User: The target is an HNH endonuclease signature motif containing protein: MKKICPRCNRRLVSVSKKYCEVCEAKVNDRHKEYKKYRTDDKEQRFYSDPVWRCKRDKIKYLDNGYCLSCLDKHDIKSMDTVHHIVELKEDWNKRFDKDNLISLCESCHQVVHYKYKTIDKEQTQNELKAILRKFRDE

The starting design is a 69-residue minibinder: SPELERIYRELQELINQLKDVKLTEKEREEAARFVREILKDIEAGDADGARILRKAFSYYVERVLKEKQ

Where do they meet?

Model: Binder helices 2 and 3 lie against a site that includes the target's helical residues Y61, D63, L71, K134 and F135 and its loop residues N64, Y66, H74 and I76. The structures and the effects on binding are all computational predictions, not experimental measurements.

User: What happens with F34→K in binder helix 2 and Y60→T in helix 3?

Model: The modelled interface deteriorates sharply. Originally, F34 rests against target H74 and I76, and Y60 also meets H74. The variant has no reliable pose. Losing aromatic cover over this loop is a plausible cause, though the two changes cannot be judged separately.

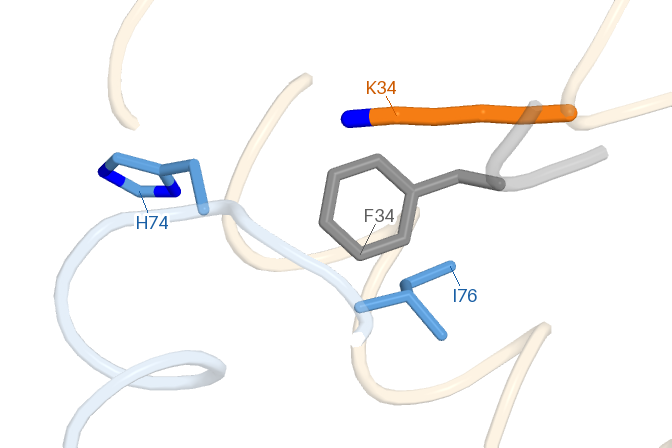
F34→K near target H74 and I76, with the old side chain gray, the new one orange and target residues blue. These views use one predicted model apiece and draw its polar contacts as dashes; the text counts only contacts that most of the models share.

User: What about Y59→Q, in helix 3?

Model: It is predicted to be strongly deleterious. The tyrosine lies against target K134 and F135, and with glutamine the binder cannot be placed confidently. A polar amide probably makes a poor partner for a phenyl ring and the hydrocarbon stretch of a lysine.

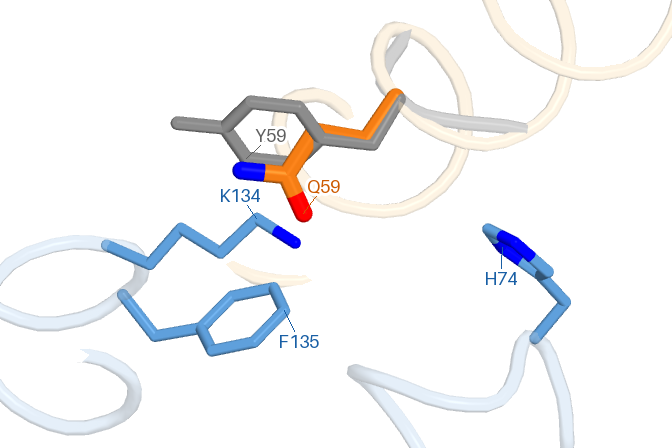
Y59→Q laid onto the earlier design's pose, with target H74, K134 and F135.

User: And L53→W, on the same helix?

Model: The modelled interface deteriorates. L53 sits against target Y66, while the tryptophan's contacts are uncertain. Its large, rigid ring may not fit a space that suits leucine.

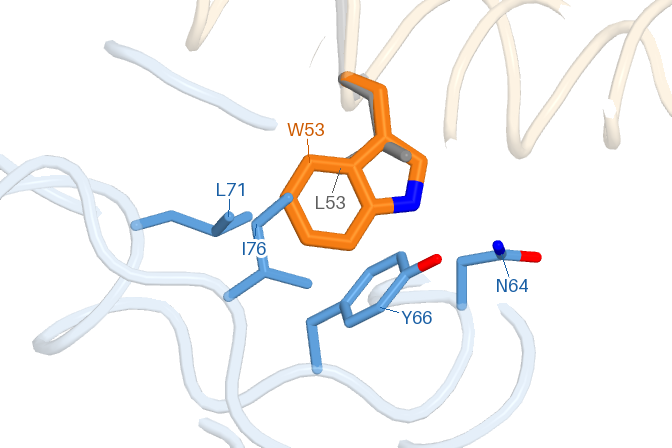
L53→W superimposed on the earlier pose, beside target N64, Y66, L71 and I76.

User: How does a design with D46→Y in the binder's loop and G49→L in helix 3 fare?

Model: The pair is predicted to be highly deleterious. Both original residues only graze target N64, and no dependable arrangement emerges for their replacements. Added bulk could crowd this spot, but either change might be responsible.

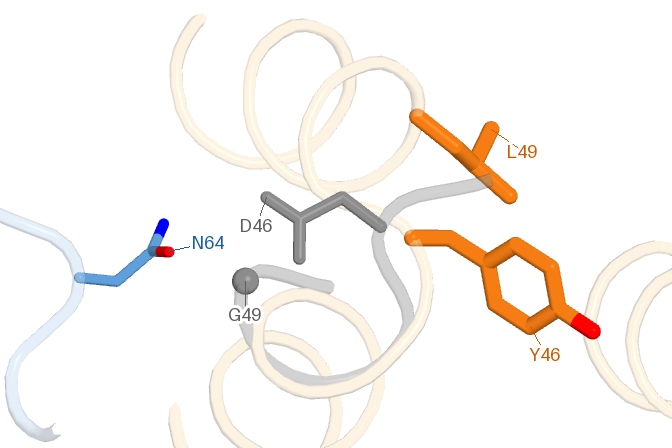
G49→L and D46→Y laid onto the earlier pose, near target N64.

User: What does Y59→D do?

Model: It causes a large deterioration in the modelled interface. Where tyrosine covers target K134 and F135, aspartate yields no trustworthy pose. A carboxylate could in principle pair with the lysine, but this result and the glutamine one suggest that nonpolar contact matters more here.

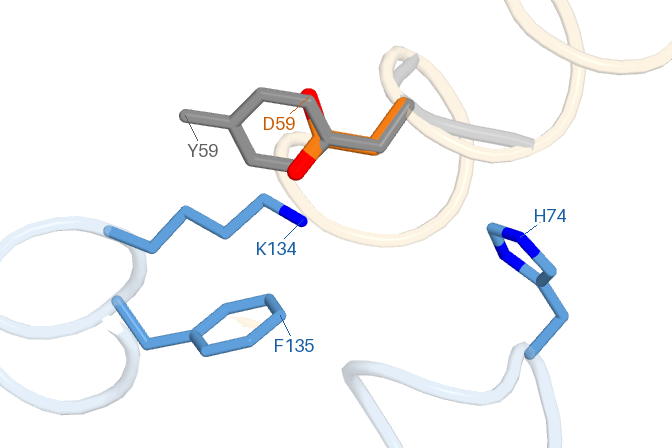
Y59→D overlaid on the earlier pose, with target H74, K134 and F135.

User: Suppose Y59→L comes with R63→Q, also in helix 3?

Model: Together they are predicted to be neutral. Leucine keeps the contacts with target K134 and F135, and glutamine, like arginine, lies against target H74 and hydrogen-bonds to it. In this pairing at least, position 59 seems to need hydrophobic surface more than a ring. The starting sequence remains the working design.

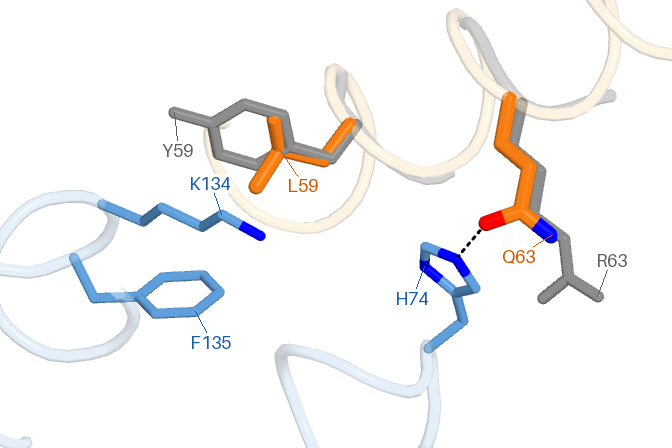
Y59→L and R63→Q with target H74, K134 and F135.

User: What about D46→Y combined with A56→V in helix 3?

Model: This design is predicted to be deleterious. Beforehand, D46 brushes target N64 and A56 nestles against target L71 and F135. Afterwards, the binder's placement is unclear. Valine is bulkier than alanine and less suited to a helix, but the tyrosine could also be the cause.

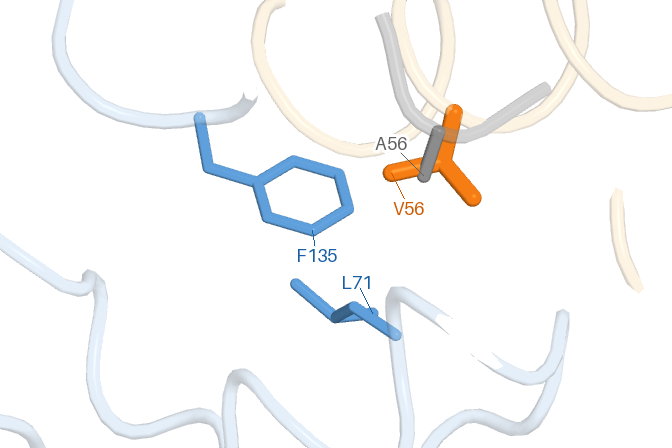
A56→V beside target L71 and F135.

User: And D48→A, early in helix 3?

Model: The modelled interface is about as good as before. Aspartate's hydrogen bond to target Y61 disappears, and alanine makes only glancing contact with target N64. That bond apparently contributes little overall, perhaps because it barely repays the cost of drawing a carboxylate out of water. The change is not kept.

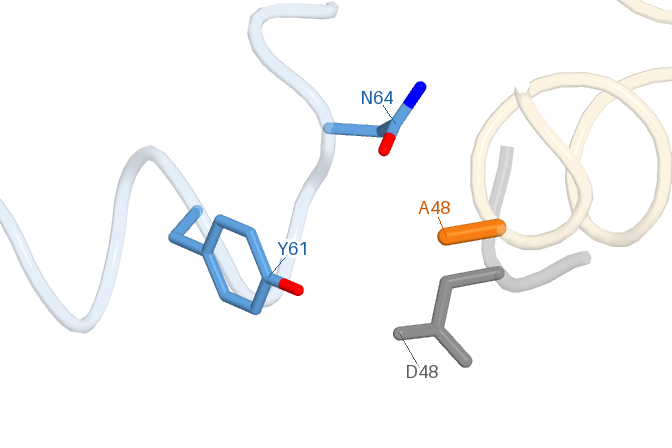
D48→A with target Y61 and N64.

User: What follows from I52→H, one turn along?

Model: The modelled interface deteriorates severely. I52 sits centrally, touching target D63, N64, Y66, L71 and F135, and the histidine variant has no well-defined docking. A flat, polar ring probably cannot fill this space as the branched hydrocarbon does.

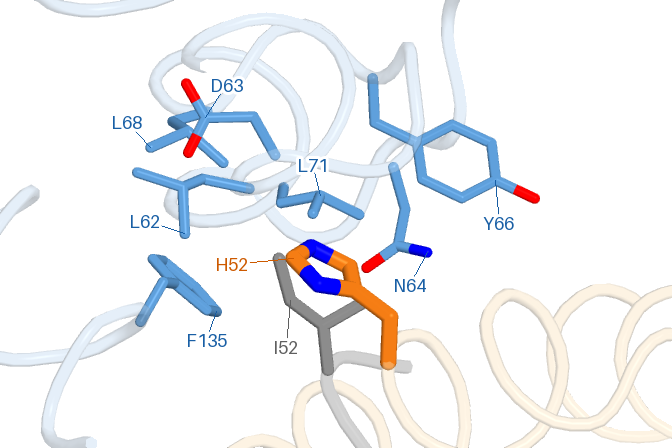
I52→H among target L62, D63, N64, Y66, L68, L71 and F135.

User: How about G49→Y alone?

Model: That is predicted to be deleterious. Glycine just reaches target N64, and the tyrosine's position is unresolved. Along with the earlier design containing L49, this suggests little room for a large side chain.

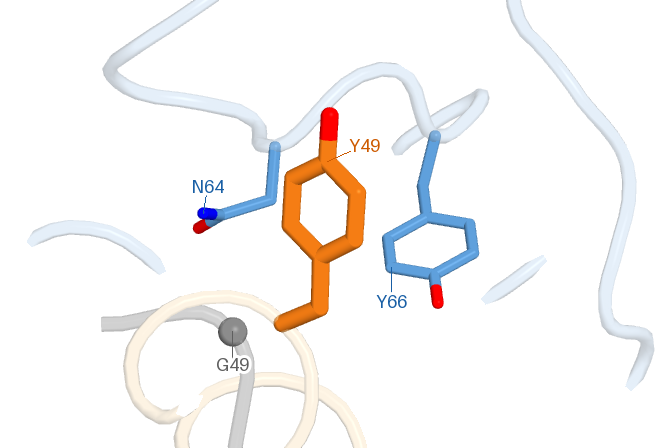
G49→Y near target N64 and Y66.

User: What happens with D48→R and R63→K together?

Model: The modelled interface improves, and this becomes the working design. Position 48 trades its hydrogen bond to target Y61 for packing against Y61 and N64. K63 stays against target H74 but lacks arginine's hydrogen bond. Elsewhere, binder D41 and D46 gain hydrogen bonds to target Y66 and N64, respectively, while binder I52 loses touch with target L71 and F135. The longer reach of R48 may help reseat the binder, although this design isolates neither change.

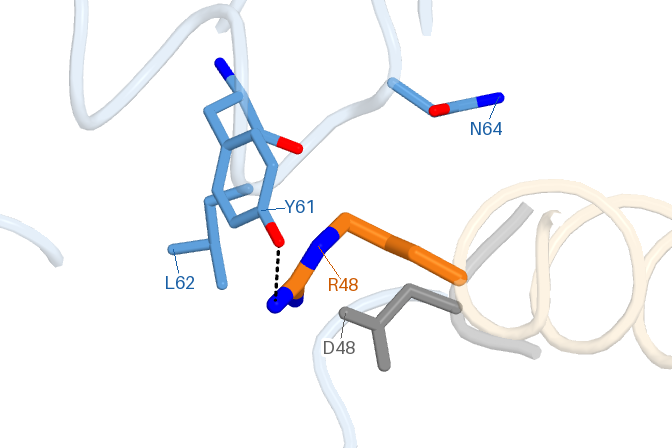
D48→R with target Y61, L62 and N64.

User: On that background, what does L53→F do?

Model: It is predicted to be strongly deleterious. L53 now touches target Y66 and I76, whereas phenylalanine leaves the complex without a credible pose. Both aromatic replacements fare poorly, so leucine's shape seems to matter beyond its hydrophobicity.

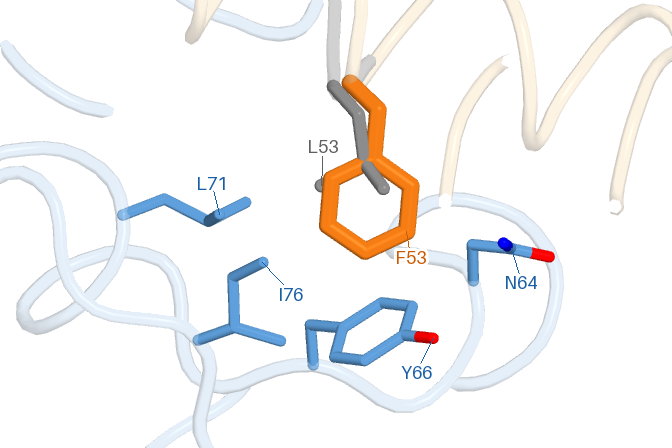
L53→F beside target N64, Y66, L71 and I76.

User: And R48→M?

Model: With methionine, the modelled interface deteriorates. Arginine lies along target Y61 and N64, but methionine merely skims Y61 and L62. The hydrogen bonds from binder D41 and D46 vanish, and binder I52 returns to target L71 and F135. This reversal suggests that arginine supports the new seating, and that a long, flexible chain is not enough.

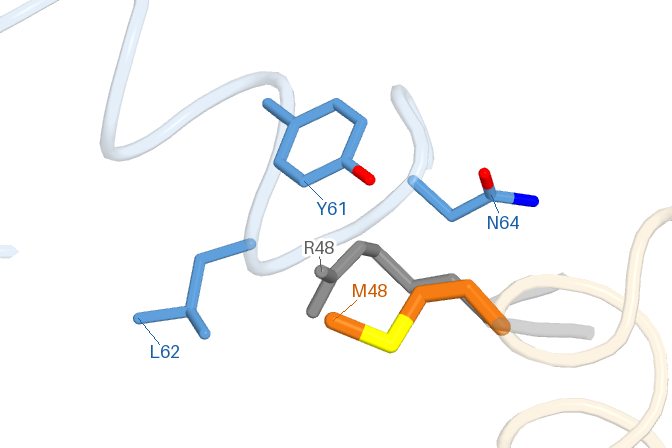
R48→M with target Y61, L62 and N64.

User: What about R48→I?

Model: It is also predicted to be deleterious. Isoleucine retains contact with target Y61 but not N64, and binder D41 loses its hydrogen bond to target Y66. Arginine's combination of reach and a polar tip probably suits these residues better, and R48 stays.

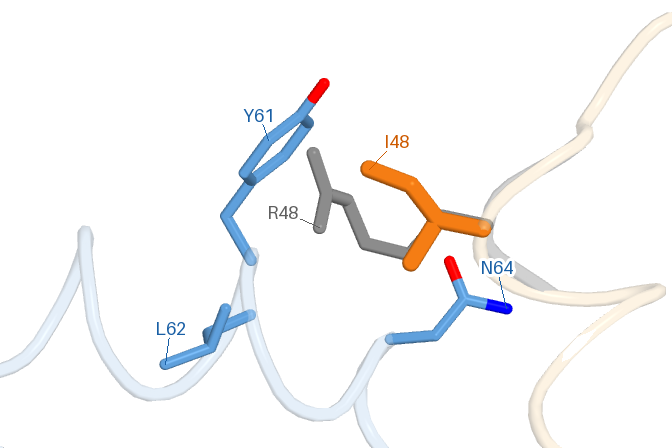
R48→I with target Y61, L62 and N64.

User: How does R51→Y, in helix 3, turn out?

Model: The modelled interface deteriorates. R51 has no consistent partner on the target, while tyrosine hydrogen-bonds to the backbone of target D137. Binder K55 also gains a bond to the backbone of target K134, and binder I52 regains target L71 and F135. However, binder D41 and D46 lose their hydrogen bonds, and binder A56 parts from target L71. The gains on one side of the site apparently fail to offset the losses.

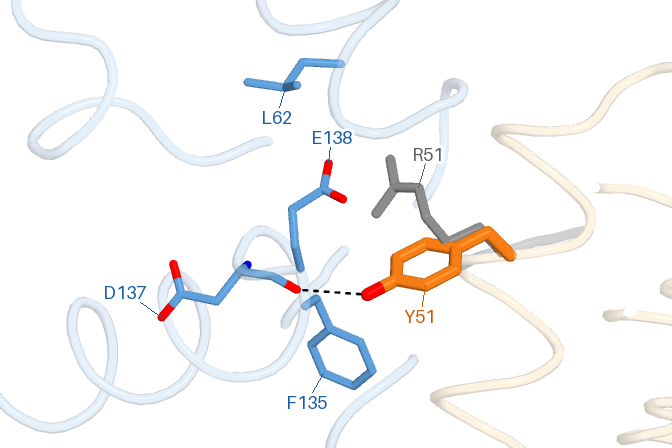
R51→Y near target L62, F135, D137 and E138.

User: What does D41→L, in helix 2, do?

Model: It is predicted to be strongly beneficial and joins the working design. Aspartate hydrogen-bonds to target Y66, whereas leucine only lightly touches N64 and Y66, so the contacts do not explain the gain. Possibly it helps to remove a charge from the interface's edge, or leucine stabilizes the helix.

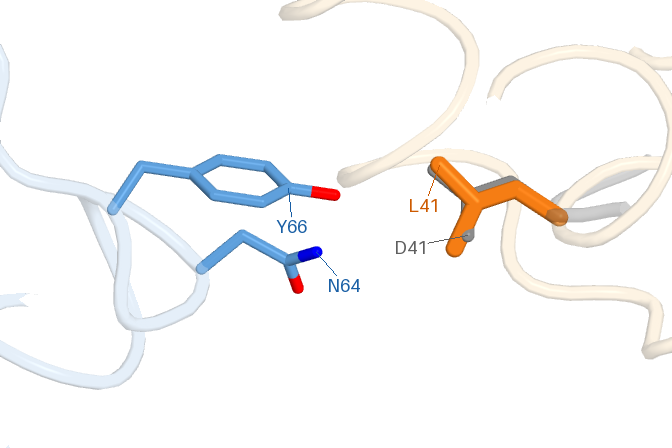
D41→L beside target N64 and Y66.

User: And D46→N, in the loop?

Model: The modelled interface improves, and the change is carried forward. Both side chains hydrogen-bond to target N64, so no new contact accounts for it. A neutral amide may make that bond at a lower cost in shedding water.

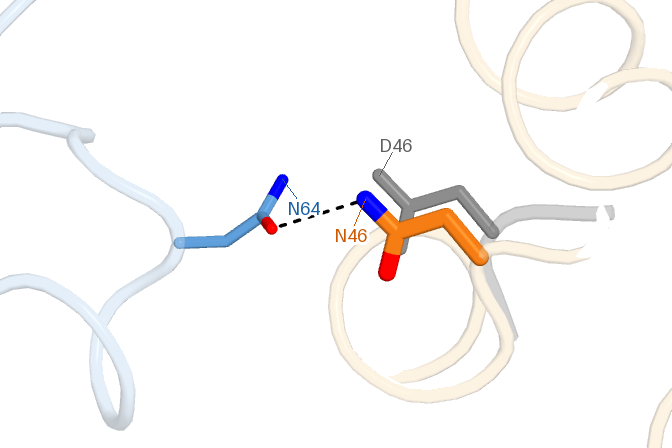
D46→N with target N64.

User: Which design is best overall?

Model: The one carrying D41→L, D46→N, D48→R and R63→K, whose interface is confidently modelled and predicted to be far better than the start: SPELERIYRELQELINQLKDVKLTEKEREEAARFVREILKLIEAGNARGARILRKAFSYYVEKVLKEKQ

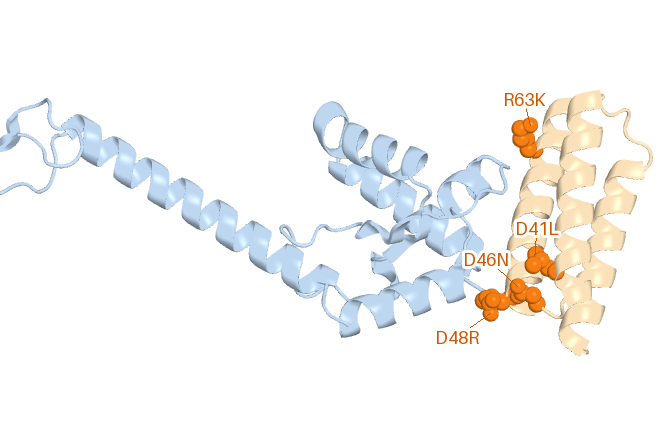
The whole final complex, with the target pale blue, the binder pale orange and the side chains that differ from the start as orange spheres.

User: What does this target want from a binder?

Model: The predictions favor a branched, aliphatic center, with binder I52 against target D63 and Y66, and L53 against target Y66, L71 and I76. Binder R33, F34, E37, Y60 and K63 cover the target loop bearing H74 and I76, with position 63 appearing tolerant of different long, polar side chains. Binder position 59 favors tyrosine, or perhaps leucine, against target K134 and F135, while binder K55 meets F135 and the backbone of D137.

Across the site, the predictions favor arginine at binder position 48, which in the final model hydrogen-bonds to target Y61 and N64, supported by uncharged leucine at 41 and asparagine at 46.

They argue against histidine at binder position 52, aromatic rings at 53, glutamine or aspartate at 59, and tyrosine at 49 or 51. The evidence against K34, T60, Y46, L49 and V56 comes only from paired changes. An added hydrogen bond is best judged by what happens to the rest of the modelled interface.